# Mutating a minibinder against a Roadblock/LAMTOR2 domain

The target is a bacterial Roadblock/LAMTOR2 domain-containing protein.

Target sequence: MSQLKDVLMDLSKVDGVLAVLVVGRDGFVVEGMTAEESVDLETVGAIVASNITASDSMGREMSRGTLRNMLLEFDDGPVAIGPAGPDAVLVVVGSRQANLGRIRLEMRRNSQLAAALV

Starting binder sequence: MGKEVDEALLQRLLDALAGRIAAFAAEQAKDPKRRNGVLPIYYRFEGRNYFVVVWLVREPGAKRFRILKAKGYLLPPHN

The predicted pose of the binder on its target:
């Protein structure tokens, strides 16, 4: 099992986490795990990369600089996106029961390690 | 995510999108370091809305990208 997979496994143990992945800015999934059979991690990665590009454009147009984090709250749970080095992002998908604060904490704790392993 | 389309419908979508896929691939090819590209497309086709994802790659030394794989999804009417 790769060291990056170990990092994602630790993140997946946070209560309410349904999927975790590291996605390159080119839109390709580096590594990922999901508890849900219906989740296509590669398609999720493509969607995430597209949304990051759109959000960077929004930040540029509004003179806010570079996107650091994206936190989305949906009816059925959150999606959190944070950095994993200059060329990738870390993505966590949570259920309605997920604790977003805990997810953000664990993502920050693992951000540099994930970056080193991509 | 919507219902994944079968291979026959996917090929029809890819045929309809061939120009856009080629244009994206050509633009990606301008960066000599780029080996991978992903093109997600929202596309209305024959009265229905689809989401199509195309994964593109090229080998070291190759000039042109090729389609590695693609998937298509039929979207609900209100998406």
């Amino acid at each position: 099992m790769s060291q990056l997979k170990d990092v994602l496994m630790d993140l997946s143990k946070v209560d309410g986490v349904l999927a975790v992945l590291v996605v390159g800015r080119d839109g390709f999934v580096v590594e990922g795990m999901t508890a849900e059979e219906s989740v296509d991690l590669e398609t999720v990665g493509a969607i995430v990369a597209s949304n990051i590009t759109a959000s960077d454009s929004m930040g540029r147009e509004m003179s806010r600089g570079t996107l650091r984090n994206m936190l989305l709250e949906f009816d059925d749970g959150p999606v959190a996106i944070g950095p994993a080095g200059p060329d990738a992002v870390l993505v966590v998908v949570g259920s309605r029961q997920a604790n977003l604060g805990r997810i953000r904490l664990e993502m920050r704790r693992n951000s540099q390690l994930a970056a080193a392993l991509v | 995510m919507g219902k994944e389309v079968d291979e026959a419908l996917l090929q029809r979508l890819l045929d309809a999108l061939a120009g856009r896929i080629a244009a994206f691939a050509a633009e990606q090819a301008k960066d000599p370091k780029r080996r991978n590209g992903v093109l997600p497309i929202y596309y209305r086709f024959e009265g229905r809305n689809y989401f199509v994802v195309v994964w593109l790659v090229r080998e070291p030394g190759a000039k042109r990208f090729r389609i590695l794989k693609a998937k298509g999804y039929l979207l609900p009417p209100h998406n």

All structures and changes in binding here are computed, not measured.

## The first strand and the target's Asp26–Phe28 loop

Would I regret ordering arginine in place of the binder's Asn36? No, predicted binding improves, and this design becomes the running best. Both side chains rest against the target's Asp26 and Phe28, but arginine turns a hydrogen bond to Asp26 into a salt bridge, the likely source of the gain. The binder's Leu68 also comes into contact with Phe28.

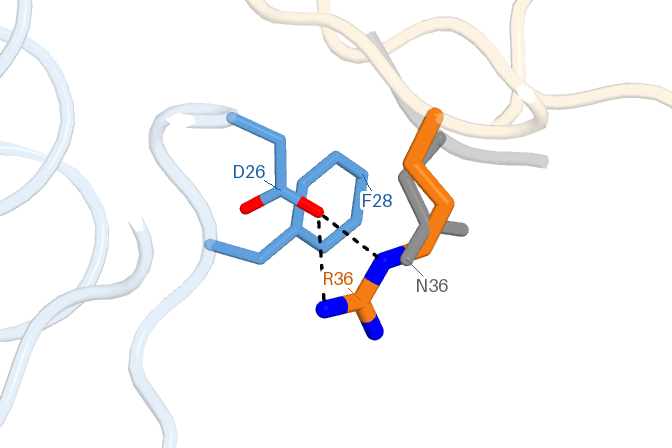
Arginine (orange) in place of Asn36 (gray), with the target's Asp26 and Phe28 (blue). Dashes in these pictures mark polar contacts in a single prediction; only those that persist from model to model count as bonds in the text.

Do asparagine in place of Arg36 and glutamate in place of Tyr73 make the association less stable? Yes, far less in the prediction, which finds no reliable bound arrangement. The starting design docks with Asn36, so suspicion falls on glutamate: it puts negative charge where tyrosine hydrogen-bonds to the target's Thr43 and acidic Asp40.

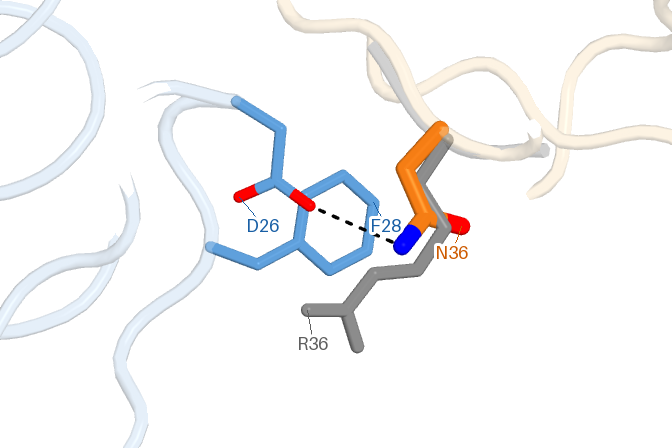
Asparagine in place of Arg36, with the target's Asp26 and Phe28.

Good or bad for binding: tyrosine in place of both Arg36 and Leu56, with glutamate in place of Lys71? Very bad, as modelled, and the binder cannot be placed with confidence. The mutations remove the side chains that form salt bridges to the target's Asp26 and Asp40, though their individual costs cannot be separated.

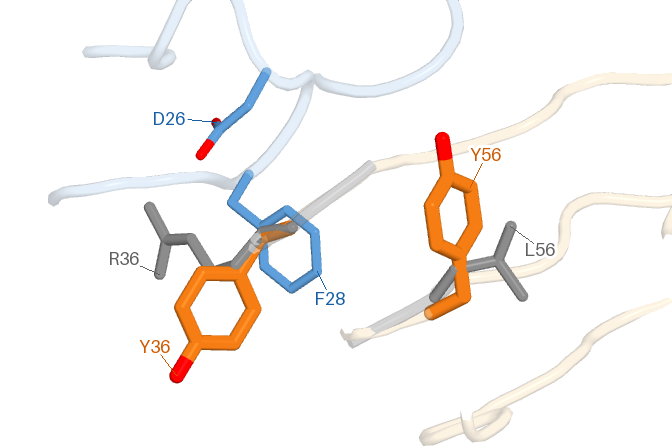
Tyrosines in place of Arg36 and Leu56, overlaid on the earlier pose with the target's Asp26 and Phe28.

What does arginine in place of Val38 do to binding? It greatly weakens predicted binding, leaving no convincing complex. Valine sits against the target's Gly27 and Ala46, between loop and helix, where a long, charged side chain probably fits poorly.

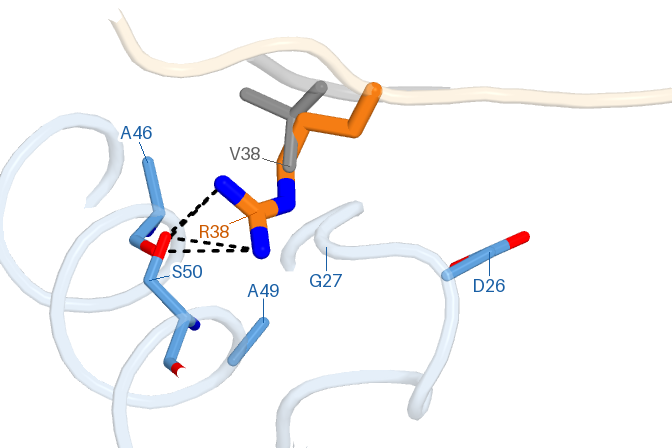
Arginine in place of Val38, with the target's Asp26, Gly27, Ala46, Ala49 and Ser50.

Would I regret tyrosine in place of Arg36 and histidine in place of Lys71? Probably; computed binding is far worse and the docking uncertain. Tyrosine is neutral and histidine mostly so, making them unlikely to sustain the salt bridges to the target's Asp26 and Asp40.

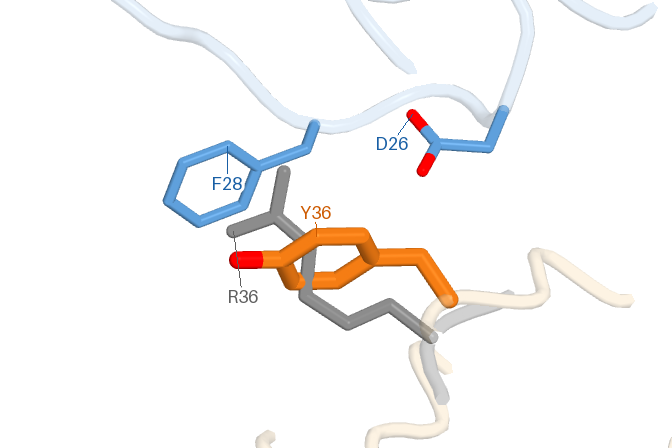
Tyrosine in place of Arg36, with the target's Asp26 and Phe28.

Does threonine in place of Arg36 destabilize the complex? Yes, severely in the prediction, with no dependable pose. Losing the salt bridge to the target's Asp26 is probably only part of the reason, since neutral asparagine allows docking. Short, branched threonine may also miss the hydrogen bond and packing that asparagine manages.

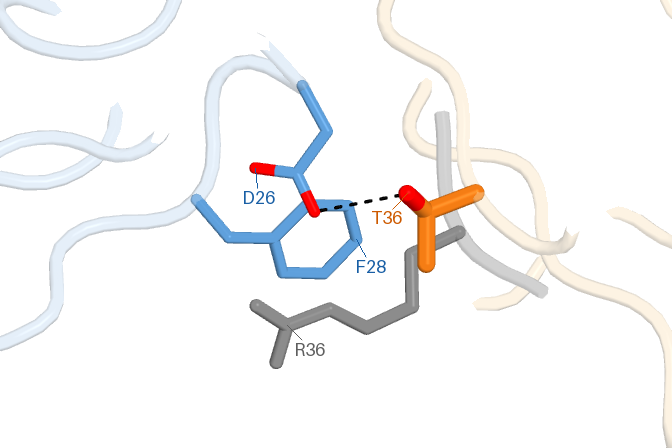
Threonine in place of Arg36, with the target's Asp26 and Phe28.

Good or bad for binding: serine in place of Val38? Good, by prediction, and it joins Arg36 in the running best. Valine's packing against the target's Gly27 and Ala46 gives way to hydrogen bonds with the backbone of Asp26, including a backbone-to-backbone link. The smaller residue may let the binder settle closer: its Trp55 now hydrogen-bonds to the target's Gly27 backbone and touches Ala46, while its Lys71 adds a salt bridge to the target's Glu42.

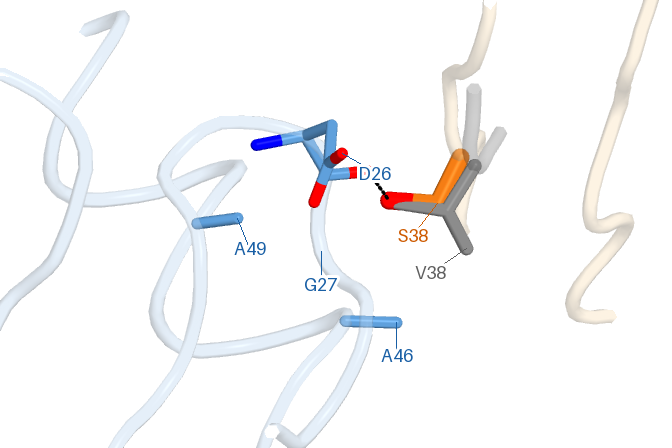
Serine in place of Val38, with the target's Asp26, Gly27, Ala46 and Ala49.

What do arginine in place of Glu4 and alanine in place of Gly37 do to binding? They strengthen it in the model, and both are carried forward. Arg4 grazes the target's Asp40, whereas glutamate has no lasting contact; alanine, like glycine, only brushes the target's Asp26 and Phe28. The binder's Tyr73 gains packing against the target's Thr43. Better charge matching or a stiffer strand could help, but neither mutation is tested alone.

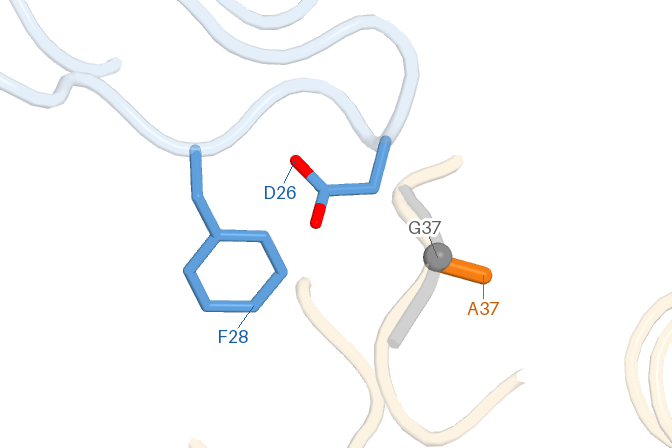
Alanine in place of Gly37, with the target's Asp26 and Phe28.

Is tyrosine in place of Ala37 a mutation I'd regret? Probably; predicted binding gets worse. Either residue merely skims the target's Asp26 and Phe28, and the binder's Ser38 even gains packing on the target's Gly27 and Ala46. The contacts do not explain the loss.

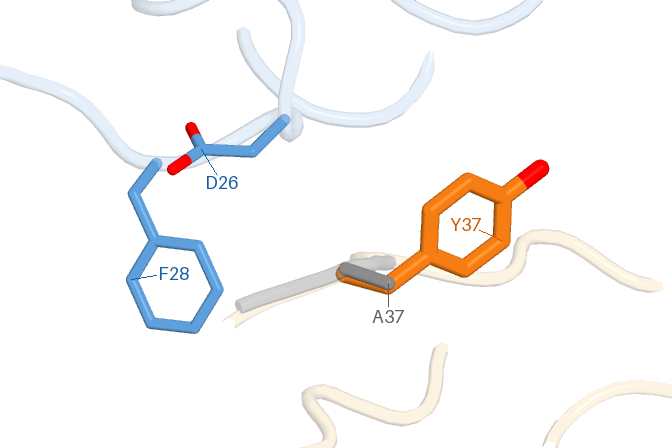
Tyrosine in place of Ala37, with the target's Asp26 and Phe28.

## The target's acidic patch and helix

Do leucine in place of Arg36, histidine in place of Lys69 and tyrosine in place of Lys71 loosen the association? Yes, it is predicted to be far less stable, and no trustworthy pose emerges. The target's Asp26, Asp40 and Glu42 all lose their salt-bridge partners, which together plausibly accounts for the drop.

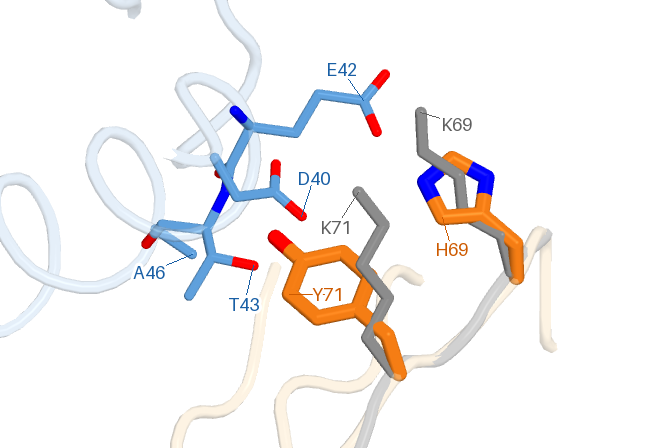
Histidine in place of Lys69 and tyrosine in place of Lys71, overlaid on the earlier pose with the target's Asp40, Glu42, Thr43 and Ala46.

Good or bad for binding: leucine in place of Phe51, phenylalanine in place of Tyr73 and glutamine in place of Asn79? Good, as computed, and all three enter the running best. Phe73 gives up tyrosine's hydrogen bonds to the target's Asp40 and Thr43 but lies against both. Leu51 has only glancing contact with the target's Ile47, against which Phe51 packs, and the binder's Pro40 now meets that isoleucine. Position 79 stays off the interface. Repacking along the helix may explain the gain, though no single mutation can be credited.

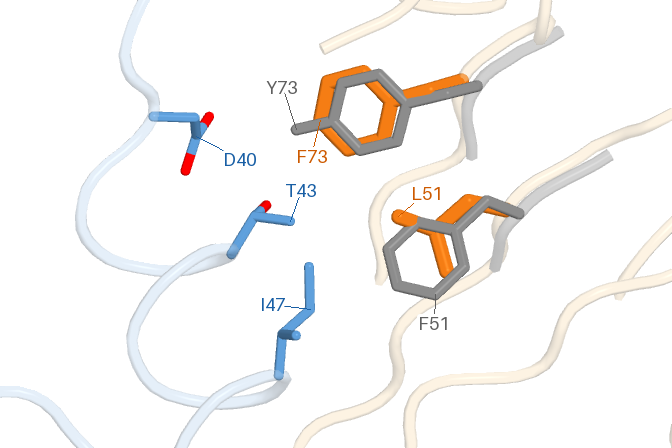
Leucine in place of Phe51 and phenylalanine in place of Tyr73, with the target's Asp40, Thr43 and Ile47.

## The binder's helix and the strands facing the target

What does methionine in place of Leu9 do to binding? Nothing notable; predicted binding holds steady, and the running best keeps leucine. Neither side chain at this position in the binder's helix makes sustained contact with the target.

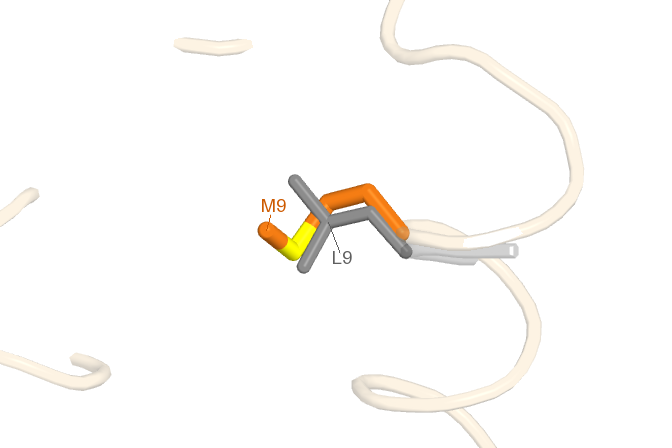
Methionine in place of Leu9, with no target residue near enough to draw.

Would I regret ordering glycine in place of Arg4, methionine in place of Ser38 and phenylalanine in place of Leu68? Probably; modelled binding declines. Methionine touches the target's Gly27 and Ala46 but lacks serine's hydrogen bonds to Asp26, a plausible cost. Gly4 loses a faint contact with the target's Asp40, while Phe68 keeps leucine's contact with the target's Phe28. Packing shifts elsewhere too, with the binder's Pro40 leaving the target's Ile47.

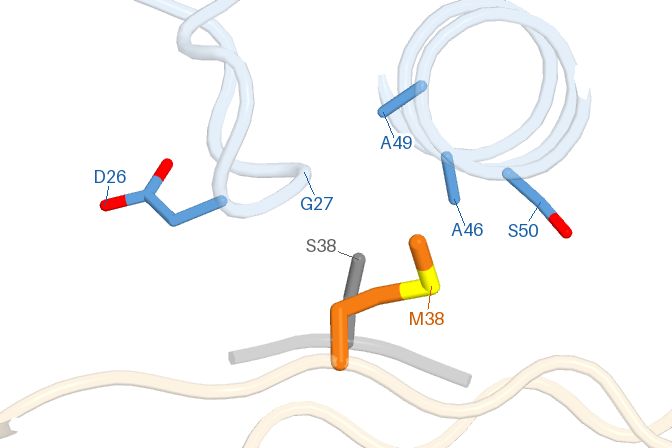
Methionine in place of Ser38, with the target's Asp26, Gly27, Ala46, Ala49 and Ser50.

Does glutamine in place of Pro40 make the association less stable? Yes, much less, according to the prediction. Proline nestles against the target's Ile47 and Ser50; glutamine still touches the former and hydrogen-bonds to the latter. The contacts hardly explain so large a loss, so proline's rigid ring may matter for the strand's shape.

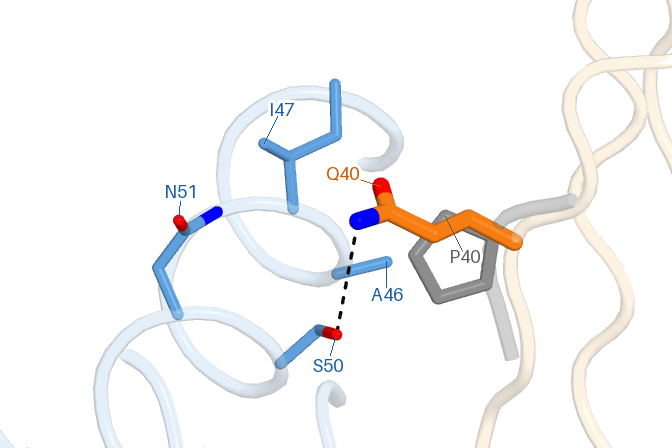
Glutamine in place of Pro40, with the target's Ala46, Ile47, Ser50 and Asn51.

Good or bad for binding: leucine in place of Ala37 and glutamate in place of Ser38? Very bad in the model, with no credible docking. Glutamate would bring negative charge to where serine bonds with the target's acidic Asp26. Added bulk at the binder's position 37 may contribute, as the tyrosine design suggests.

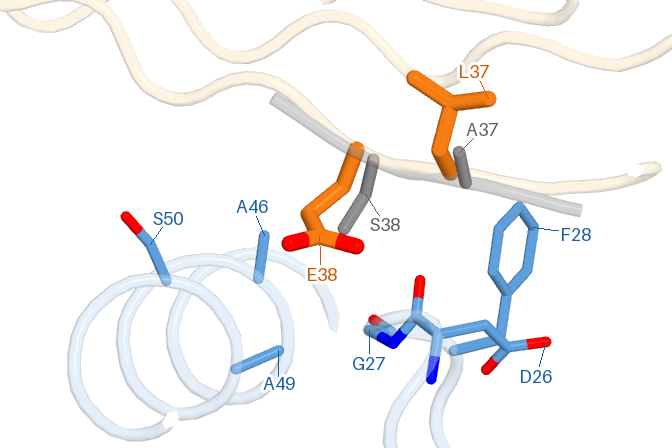
Leucine in place of Ala37 and glutamate in place of Ser38, with the target's Asp26, Gly27, Phe28 and Ala46.

What does arginine in place of Leu56 do to binding? It weakens predicted binding. Both residues scarcely reach the target's Phe28, yet the binder's Pro40 loses contact with the target's Ile47. The effect is probably indirect, perhaps through a shift in the binder's sheet.

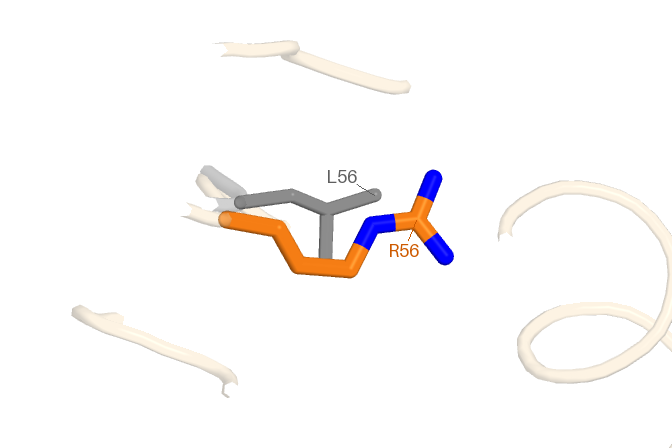
Arginine in place of Leu56, with no target residue near enough to draw.

Would I regret tyrosine in place of Met1, threonine in place of Pro40 and phenylalanine in place of Leu51? Probably; binding is expected to worsen. Tyr1 adds a hydrogen bond to the target's Asp40 backbone, and Phe51 regains the target's Ile47. Thr40 leaves that isoleucine, touching the target's Ala46 and hydrogen-bonding to Ser50, while the binder's Lys71 loses packing on the target's Asp40. Removing proline may again be costly, but this design does not isolate it.

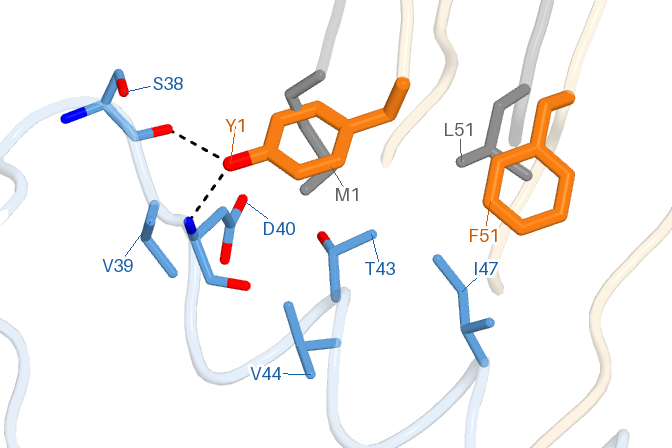
Tyrosine in place of Met1 and phenylalanine in place of Leu51, with the target's Asp40, Thr43, Val44 and Ile47.

Do phenylalanine in place of Ser38 and glutamate in place of Leu56 destabilize the complex? Yes, computed stability falls. The ring spreads across the target's Asp26, Gly27, Ala46, Ala49 and Ser50, but serine's hydrogen bonds disappear, as does the binder's Pro40 contact with the target's Ile47. Glu56, like leucine, hardly meets the target. Either mutation could be responsible.

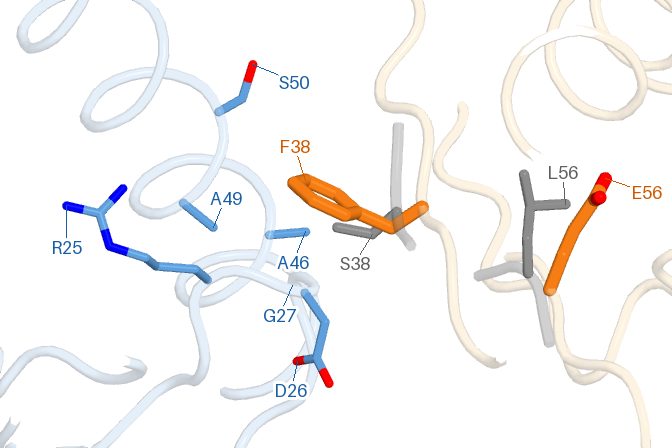
Phenylalanine in place of Ser38 and glutamate in place of Leu56, with the target's Asp26, Gly27, Ala46, Ala49 and Ser50.

Good or bad for binding: asparagine in place of Arg36, lysine in place of Ser38 and aspartate in place of Val57? Very bad, by prediction, with the bound position unresolved. The design replaces the residues bonded to the target's Asp26 and puts a charge where valine covers the target's hydrophobic Phe28. All three mutations may contribute.

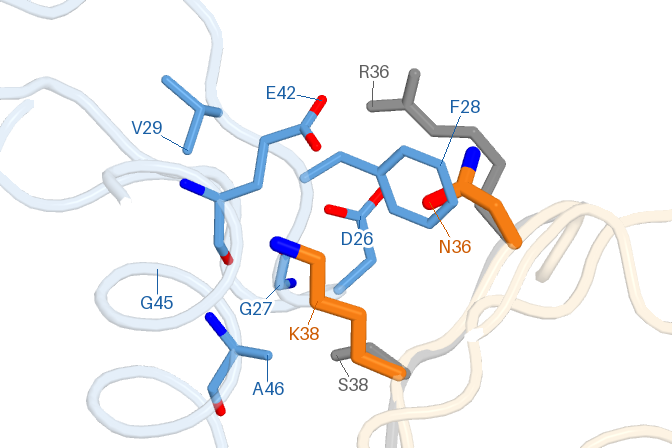
Asparagine in place of Arg36 and lysine in place of Ser38, overlaid on the earlier pose with the target's Asp26, Gly27, Phe28 and Ala46.

## The whole interface

The best design overall carries Arg4, Arg36, Ala37, Ser38, Leu51, Phe73 and Gln79. It is predicted to bind far better than the start, with a confidently modelled interface.

Its sequence: MGKRVDEALLQRLLDALAGRIAAFAAEQAKDPKRRRASLPIYYRFEGRNYLVVVWLVREPGAKRFRILKAKGFLLPPHQ

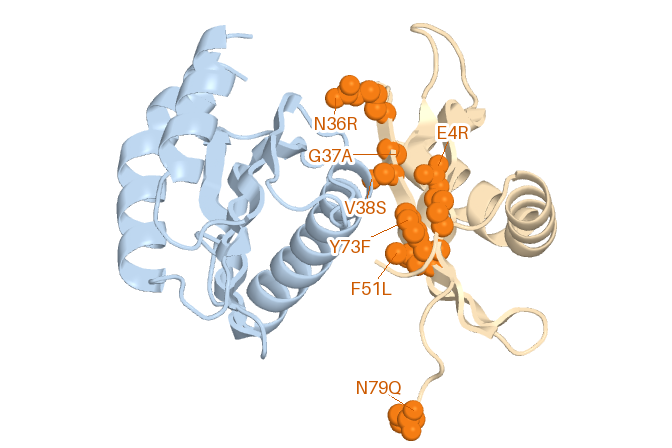
The final complex, with the target pale blue, the binder pale orange and side chains that differ from the start as orange spheres.

The predictions favor positive side chains facing the target's acids: the binder's Arg36 opposite Asp26, Lys69 opposite Glu42, and Lys71 between Asp40 and Glu42. They also favor a small, polar serine at binder position 38, hydrogen-bonded to the backbone of the target's loop.

Around these, the favored surface is largely nonpolar. The binder's Trp55, Val57 and Leu68 cover the target's Phe28, its Met1 and Phe73 lie against the target's Asp40 and Thr43, and its Pro40 meets the target's helix at Ile47 and Ser50.

The predictions argue against removing the binder's salt-bridging charges, adding bulk at 37, putting large or charged residues at 38, replacing Pro40, or introducing charge at 56. Acidic residues at 57, 71 and 73 also look unfavorable, although they appear only alongside other mutations.